# Fitting a nanobody to a ribbon-helix-helix protein

The target is a ribbon-helix-helix domain-containing protein from Thermoprotei: MKKRFGISISEDKYRVIDELSRKTNTARSLIVEKALEAYITAIKHKAEKHDCCGLIIVKYKKVSEEEITRKINKELVNAETHIHEGEVCVRIAYVKGSSDEIEKTITNLSSLVASVTFVPLD

The starting binder is a 118-residue nanobody: QVQLQESGGGLVQPGGSLRLSCAASGSIFNIDLMGWYRQVPGKERELVATISSGGFTDFADSARGRFTISRGNAKNTVYLQMNNLKPEDTAVYYCWSKNIYFPPDETWGQGTQVTVSS

In silico complex, binder last:
Amino acid sequence: MKKRFGISISEDKYRVIDELSRKTNTARSLIVEKALEAYITAIKHKAEKHDCCGLIIVKYKKVSEEEITRKINKELVNAETHIHEGEVCVRIAYVKGSSDEIEKTITNLSSLVASVTFVPLD
Amino acid sequence: QVQLQESGGGLVQPGGSLRLSCAASGSIFNIDLMGWYRQVPGKERELVATISSGGFTDFADSARGRFTISRGNAKNTVYLQMNNLKPEDTAVYYCWSKNIYFPPDETWGQGTQVTVSS
């Protein structure tokens, strides 16, 4: 059963939704619902301490690989890759462990670089 | 949208202390990280300290041992206690907040001046 309500969003986001709707032949409401699912999943994932897995994504410039490595709890890392494009590097680490240890690693990385993202996969 | 309001800056003598406050308002329901950056004119902003929603903290080397960061009772306010201040700590201090989940988002305050001089 679907419910209706109105929303107010920025014009630039509306244009993107409208364009995506046309390109994919998908209702705008379905596009919004999919975005909400992703966001709601992330909120629910961080609500309680638990065993989890996911990707830590670090984008950085002018910071050495060694400095970043020192901030990562290597016991959490099951796989990792590095992508270098000019002066910008991306480090992606698949981690498994307690949500607390993952949060601590992200906090430590955030003290060194601004662009740190976690994508839950559990 | 999240809005951040800093307070507590000012003029202090070397060796003195200041406590900065940052209150978050607006869409605050899931701020994952808060913290402080500082900027000296002509230089890039540099991190000073971070604190997670779970209470984990970290500090830049220049602040470690002298500064502490904590959350208030409501968890939407963050404090930076700065002790043993030196002239090189003179800067505009910006409160900062971040959502770490995809898609990431961050917000900056307007800044508060800290000046350490005799």
């Amino acid at each position: 059963m679907k419910k209706r309500f109105g929303i107010s969003i920025s014009e630039d986001k509306y244009r993107v939704i409208d364009e995506l709707s046309r390109k994919t032949n998908t209702a705008r409401s379905l596009i919004v619902e999919k975005a909400l699912e992703a966001y709601i999943t992330a909120i629910k994932h961080k609500a309680e301490k638990h065993d989890c897995c996911g990707l830590i994504i670090v984008k950085y410039k002018k910071v050495s690989e060694e400095e970043i490595t020192r901030k990562i709890n290597k016991e959490l890392v099951n796989a990792e890759t590095h992508i270098h494009e000019g002066e910008v590097c991306v480090r992606i680490a698949y981690v498994k462990g307690s949500s607390d240890e993952i949060e601590k690693t992200i906090t430590n990385l955030s003290s060194l670089v601004a662009s740190v993202t976690f994508v839950p996969l559990d | 949208q999240v809005q951040l309001q800093e307070s507590g800056g000012g003029l202090v003598q070397p060796g003195g202390s200041l406590r900065l406050s940052c209150a978050a308002s607006g869409s605050i329901f899931n701020i994952d990280l808060m913290g402080w950056y500082r900027q000296v004119p002509g230089k890039e902003r540099e991190l000073v300290a971070t604190i997670s929603s779970g209470g984990f903290t970290d500090f830049a080397d220049s602040a470690r041992g002298r500064f502490t960061i904590s959350r208030g009772n409501a968890k939407n306010t963050v404090y930076l206690q700065m002790n043993n201040l030196k002239p090189e700590d003179t800067a505009v201090y910006y409160c900062w907040s971040k959502n770490i989940y995809f898609p990431p988002d961050e917000t900056w305050g307007q800044g508060t001046q800290v000046t350490v001089s005799s």

Numbering runs sequentially along each chain and follows no antibody scheme. The target site combines helical surfaces, including Y39 to K46, K71 and D100 to S111, with a strand from S115 to P120. All structures and binding changes here are computed from predicted interfaces, not measured. Each round makes one or two swaps in the parent sequence, the best design so far.

## CDR2, CDR1 and the target helices

Binder F56, in CDR2, rests against target D100, E103, K104 and T107. What does F56E do?

The modelled interface deteriorates sharply, and the nanobody cannot be placed reliably. The swap removes a broad ring and puts negative charge near two acidic target residues, both probably costly.

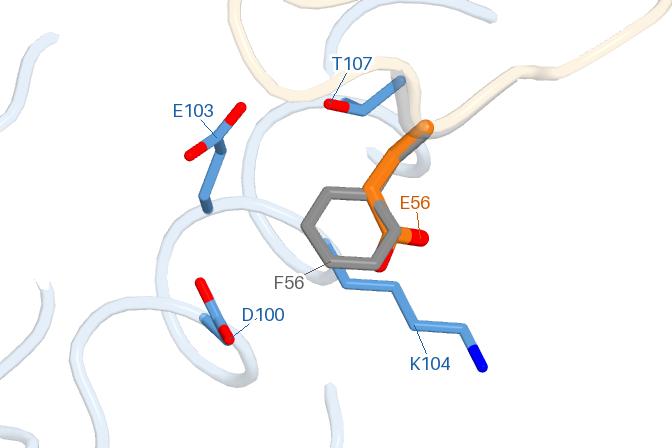
F56E is laid onto the earlier pose, with the old side chain gray, the new one orange and target D100, E103, K104 and T107 blue. Throughout, dashed lines are the polar contacts of just the one model drawn; the text follows the consensus of the predictions, so the two can differ.

Binder G54 has a backbone hydrogen bond to target E103. How does G54S fare?

The modelled interface holds steady, and the parent sequence stays. Serine keeps that bond and adds another to E103, which binder S53 now also reaches. Such bonds may gain little over those E103 could make with water.

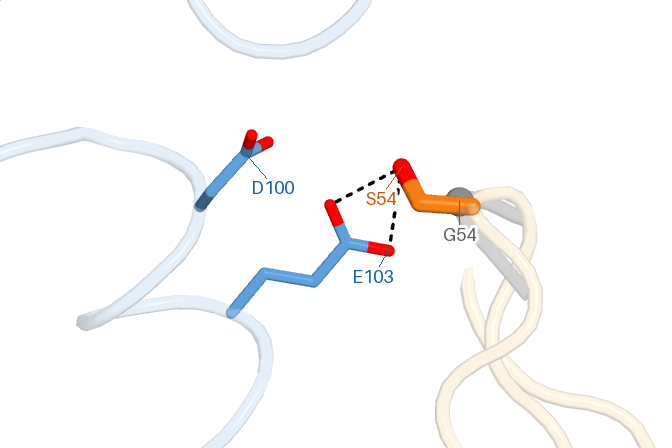
G54S is shown with target D100 and E103.

In CDR1, D32 lies against target K46 in a salt bridge, while binder G55 only grazes target E103. What follows from D32N with G55A?

There is little change, and neither swap is kept. Neither new residue holds a lasting contact, though binder I28 now meets target Y39. The salt bridge may be dispensable, or its loss may be offset.

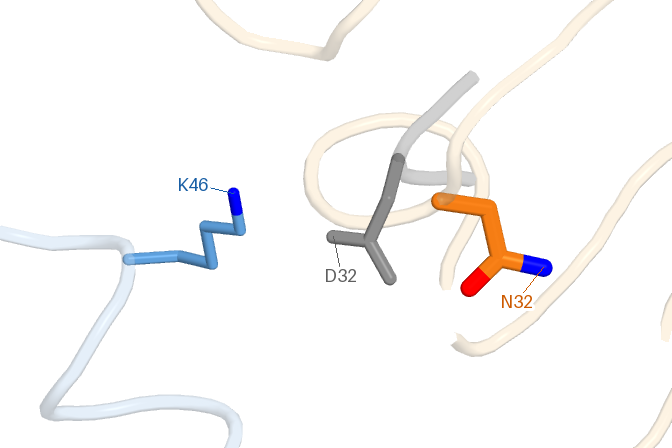
D32N appears beside target K46.

What if G54N changes the glycine bonded to target E103, while T57S changes a residue that brushes target T107 and N108?

The modelled interface is about level, so the parent sequence stands. Binder N54 hydrogen-bonds to target D100 and E103, S57 stays peripheral, and T50 gains contacts with target T107 and S110. Binder S52 loses its bond to E103, perhaps cancelling the gains.

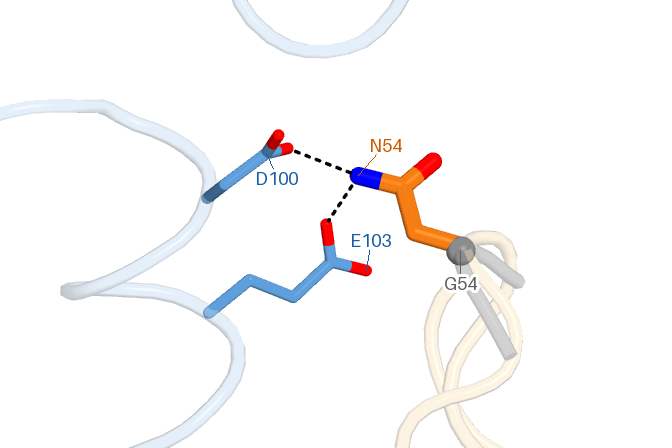
G54N is drawn with target D100 and E103.

Binder S52 both touches and hydrogen-bonds to target E103. What comes of S52G?

The modelled interface deteriorates, leaving the binding position uncertain. Losing the hydroxyl is a likely cause, and glycine may also loosen the loop.

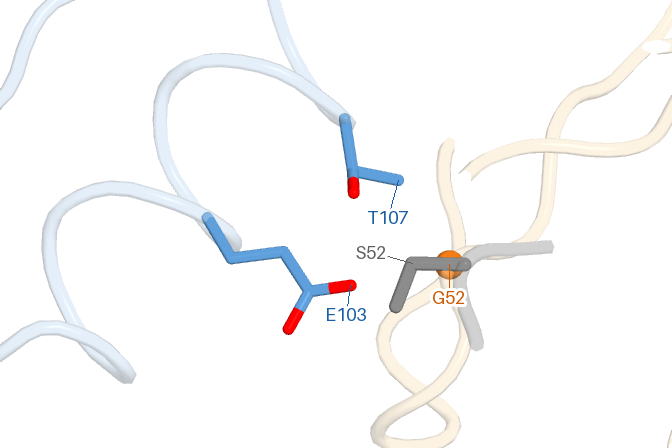
S52G is shown near target E103 and T107.

Binder D58 forms a salt bridge with target K71, touches N108 and hydrogen-bonds to S111. How does D58S fare together with S52K, beside target E103?

A large deterioration follows, with no dependable placement. Lysine may be too long for the serine's niche despite its complementary charge, and D58S gives up a charge pair. Either swap could be responsible.

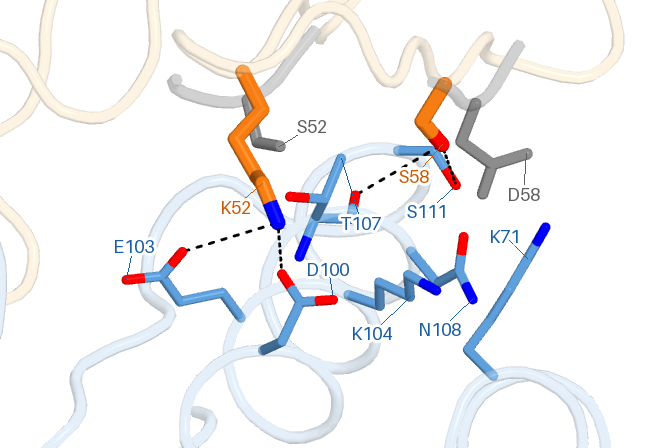
D58S and S52K appear with target residues including K71, E103, N108 and S111.

What happens when F56I replaces the ring lying across target D100, E103, K104 and T107?

The modelled interface deteriorates, and no clear binding arrangement emerges. Hydrophobicity alone seems insufficient: branched isoleucine probably cannot cover the helix as a flat ring does.

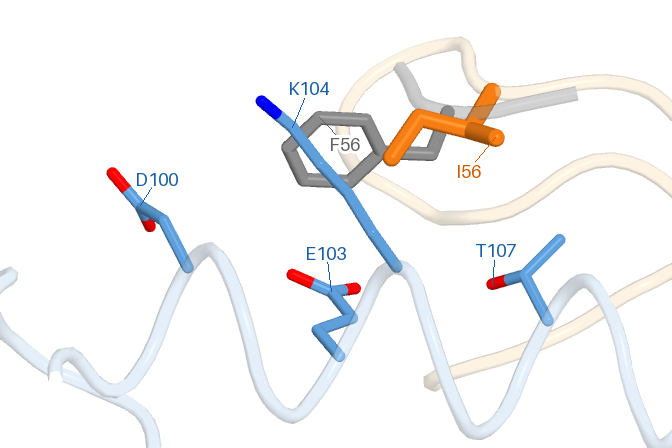
F56I is drawn against target D100, E103, K104 and T107.

## CDR3 and the target strand

Binder Y101 nestles against target K46, F118 and P120. What is the effect of Y101R?

The swap makes the modelled interface deteriorate, and its geometry becomes uncertain. An aromatic ring plausibly suits the phenylalanine and proline, whereas arginine brings positive charge toward K46.

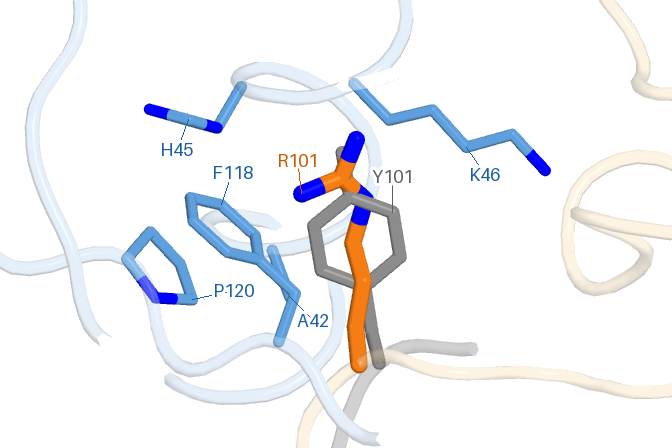
Y101R is shown among target A42, H45, K46, F118 and P120.

Binder K98 only skims target A114 and V116. What does K98I bring?

The modelled interface is essentially unchanged, and the swap is dropped. Isoleucine just brushes A114, probably burying too little surface to matter.

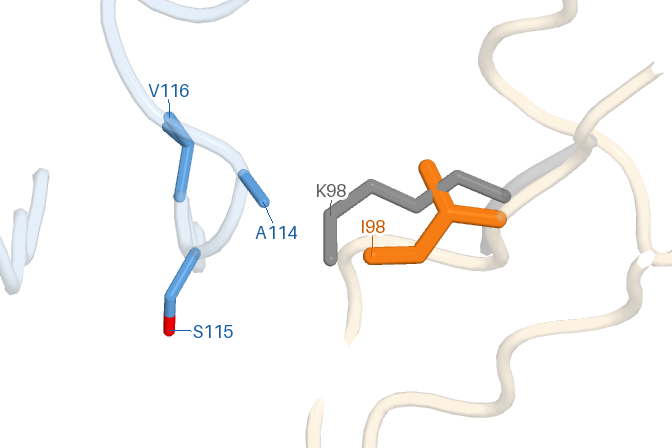
K98I appears beside target A114, S115 and V116.

Binder I100 touches target I106 and pairs backbone to backbone with F118. What results from I100F together with F56L, on the target helix around E103?

The modelled interface deteriorates greatly, with no trustworthy placement. Since the other replacements of F56 also fare poorly, losing that ring is a plausible cause, but the effect of I100F cannot be separated.

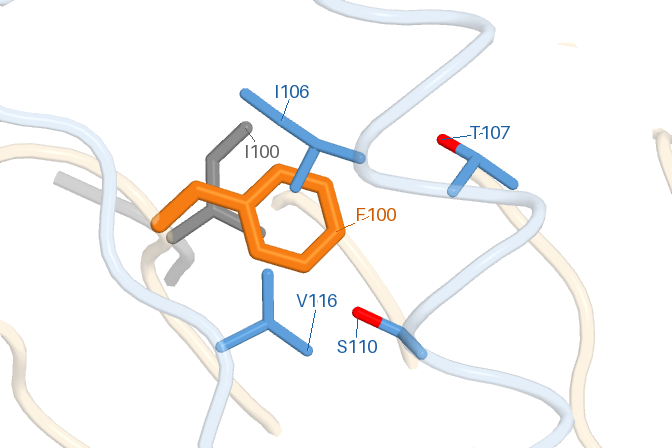
I100F is drawn with target I106, T107, S110 and V116.

Binder D58 pairs with target K71, and binder F102 lightly touches target F118. What about D58R with F102I?

The deterioration is large, and the new contacts cannot be assigned. Arginine probably turns attraction to K71 into repulsion, although F102I may contribute. The parent sequence is still the starting one.

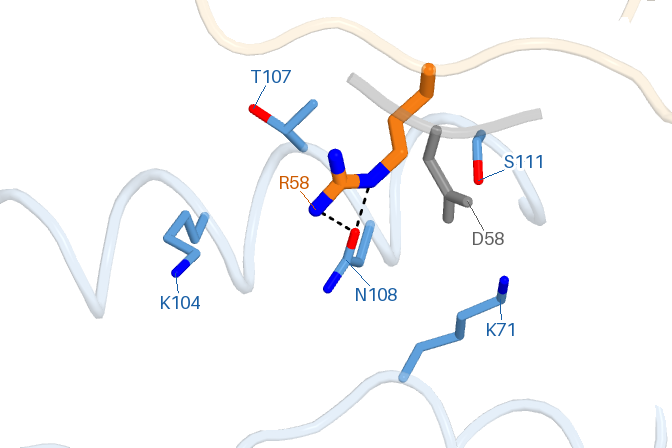
D58R is shown with target K71, K104, T107, N108 and S111.

How does I100Y alone fare, at the position touching target I106 and bonded to the F118 backbone?

The modelled interface improves greatly, and this becomes the parent sequence. Tyrosine keeps both contacts and also packs against F118. Binder F102 now meets target T117 and forms its own backbone bond with F118. The larger ring seems to fill space between helix and strand, seating CDR3 along the strand's edge.

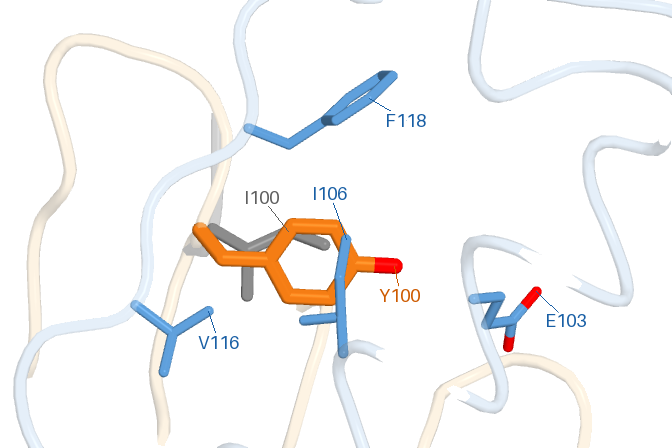
I100Y appears among target E103, I106, V116 and F118.

## Across the three loops

In the new parent sequence, D32 forms a salt bridge with target K46, and T50 in CDR2 grazes target T107 and S111. What do D32E and T50F do?

The modelled interface deteriorates, so both are discarded. E32 keeps the bridge and F50 presses on target S110 and S111, but binder D58 loses contact with target N108, and binder N99 loses a hydrogen bond to K46. Either larger side chain may be displacing its neighbours.

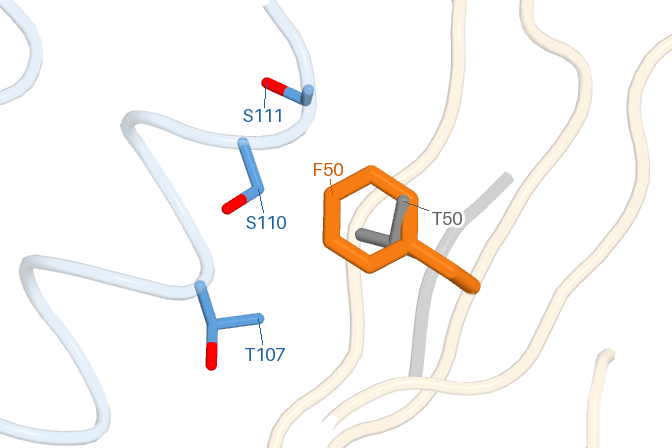
T50F is drawn against target T107, S110 and S111.

Binder N30 touches and hydrogen-bonds to target Y39, while binder S53 scarcely reaches target E103. What happens with N30D and S53R?

The modelled interface improves, and both are carried forward. D30 keeps the Y39 contacts, R53 makes a backbone hydrogen bond to E103, and binder F29 gains one to target K46. These bonds may help, but R53 also brings like charge near K46, so the contacts explain the result only partly.

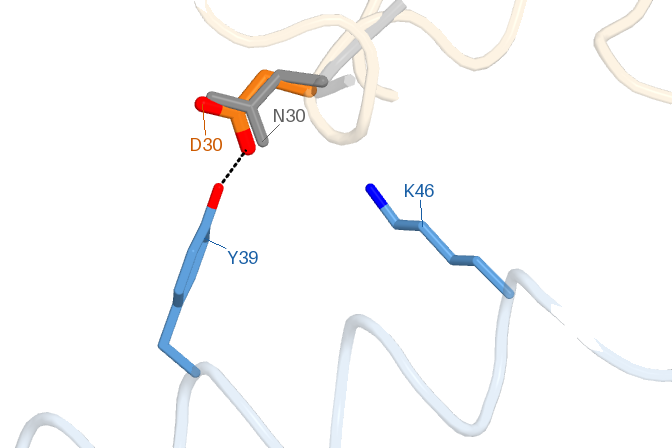
N30D is shown with target Y39 and K46.

Binder T50 skims target T107, S110 and S111, while binder F102 lies on target T117 and V119 and bonds to the F118 backbone. How do T50L and F102Y fare?

Together they improve the modelled interface and join the parent sequence. L50 settles against all three helix residues, Y102 preserves the strand contacts, and binder K98 gains a hydrogen bond to the target V116 backbone. Leucine may fill a gap that suits rigid phenylalanine less well, though neither swap is tested alone.

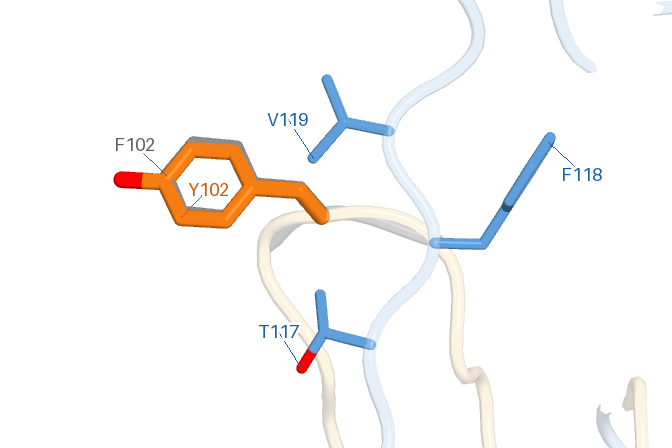
F102Y appears along target T117, F118 and V119.

Binder D32 still pairs with target K46, and binder G54 bonds to target E103. What comes of D32N with G54T?

The modelled interface deteriorates, and the parent sequence stays. T54 adds packing and a hydrogen bond with E103, but N32 hardly reaches K46. Binder F29 trades its bond to K46 for packing, and joins binder I28 against target Y39. D32N is tolerated alongside G55A, so branched threonine or the combination may be responsible.

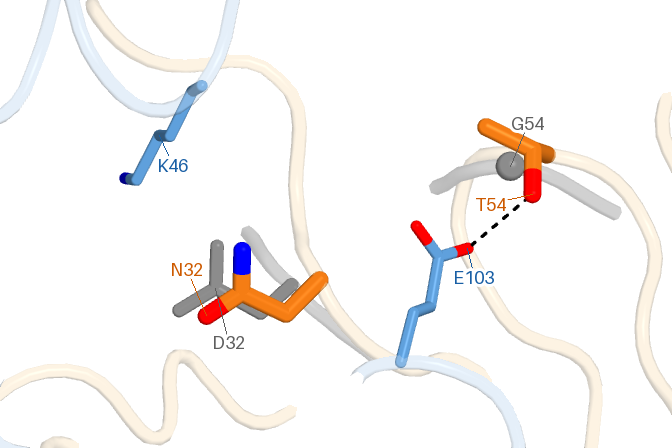
G54T and D32N are drawn with target K46 and E103.

## The whole interface

The best design carries N30D, T50L, S53R, I100Y and F102Y: QVQLQESGGGLVQPGGSLRLSCAASGSIFDIDLMGWYRQVPGKERELVALISRGGFTDFADSARGRFTISRGNAKNTVYLQMNNLKPEDTAVYYCWSKNYYYPPDETWGQGTQVTVSS

Its interface is confidently predicted and greatly improved over the starting model.

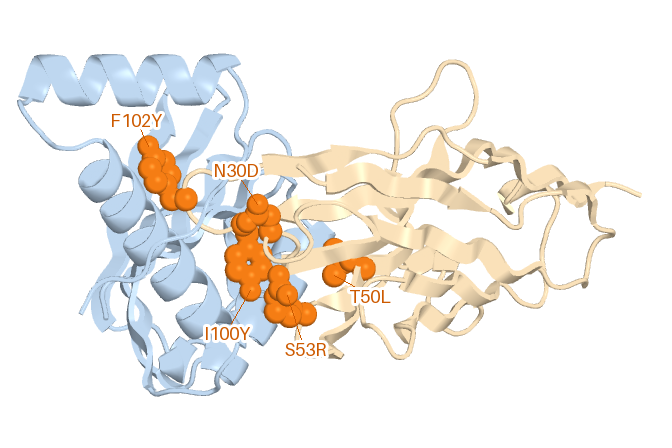
The final complex shows the target in pale blue, the binder in pale orange and the changed side chains as orange spheres.

Along the target strand, the predictions favor an aromatic CDR3: binder Y100 against target I106 and F118, binder Y101 against target H45, K46, F118 and P120, and a ring at binder position 102 over target T117 and V119. Backbone hydrogen bonds to F118 hold this loop in line.

On the helices, they favor binder F56 across the stretch from D100 to T107, and binder S52 bonded to target E103. Paired swaps suggest, less firmly, leucine at binder position 50 and aspartate at 58, facing target K71.

They disfavor removing the ring at binder position 56 or 101, and placing like charges against the target at 56, 101 and probably 58, although binder R53 is tolerated near target K46. Extra hydrogen bonds from binder position 54 to target E103 bring no predicted gain, so glycine suffices there.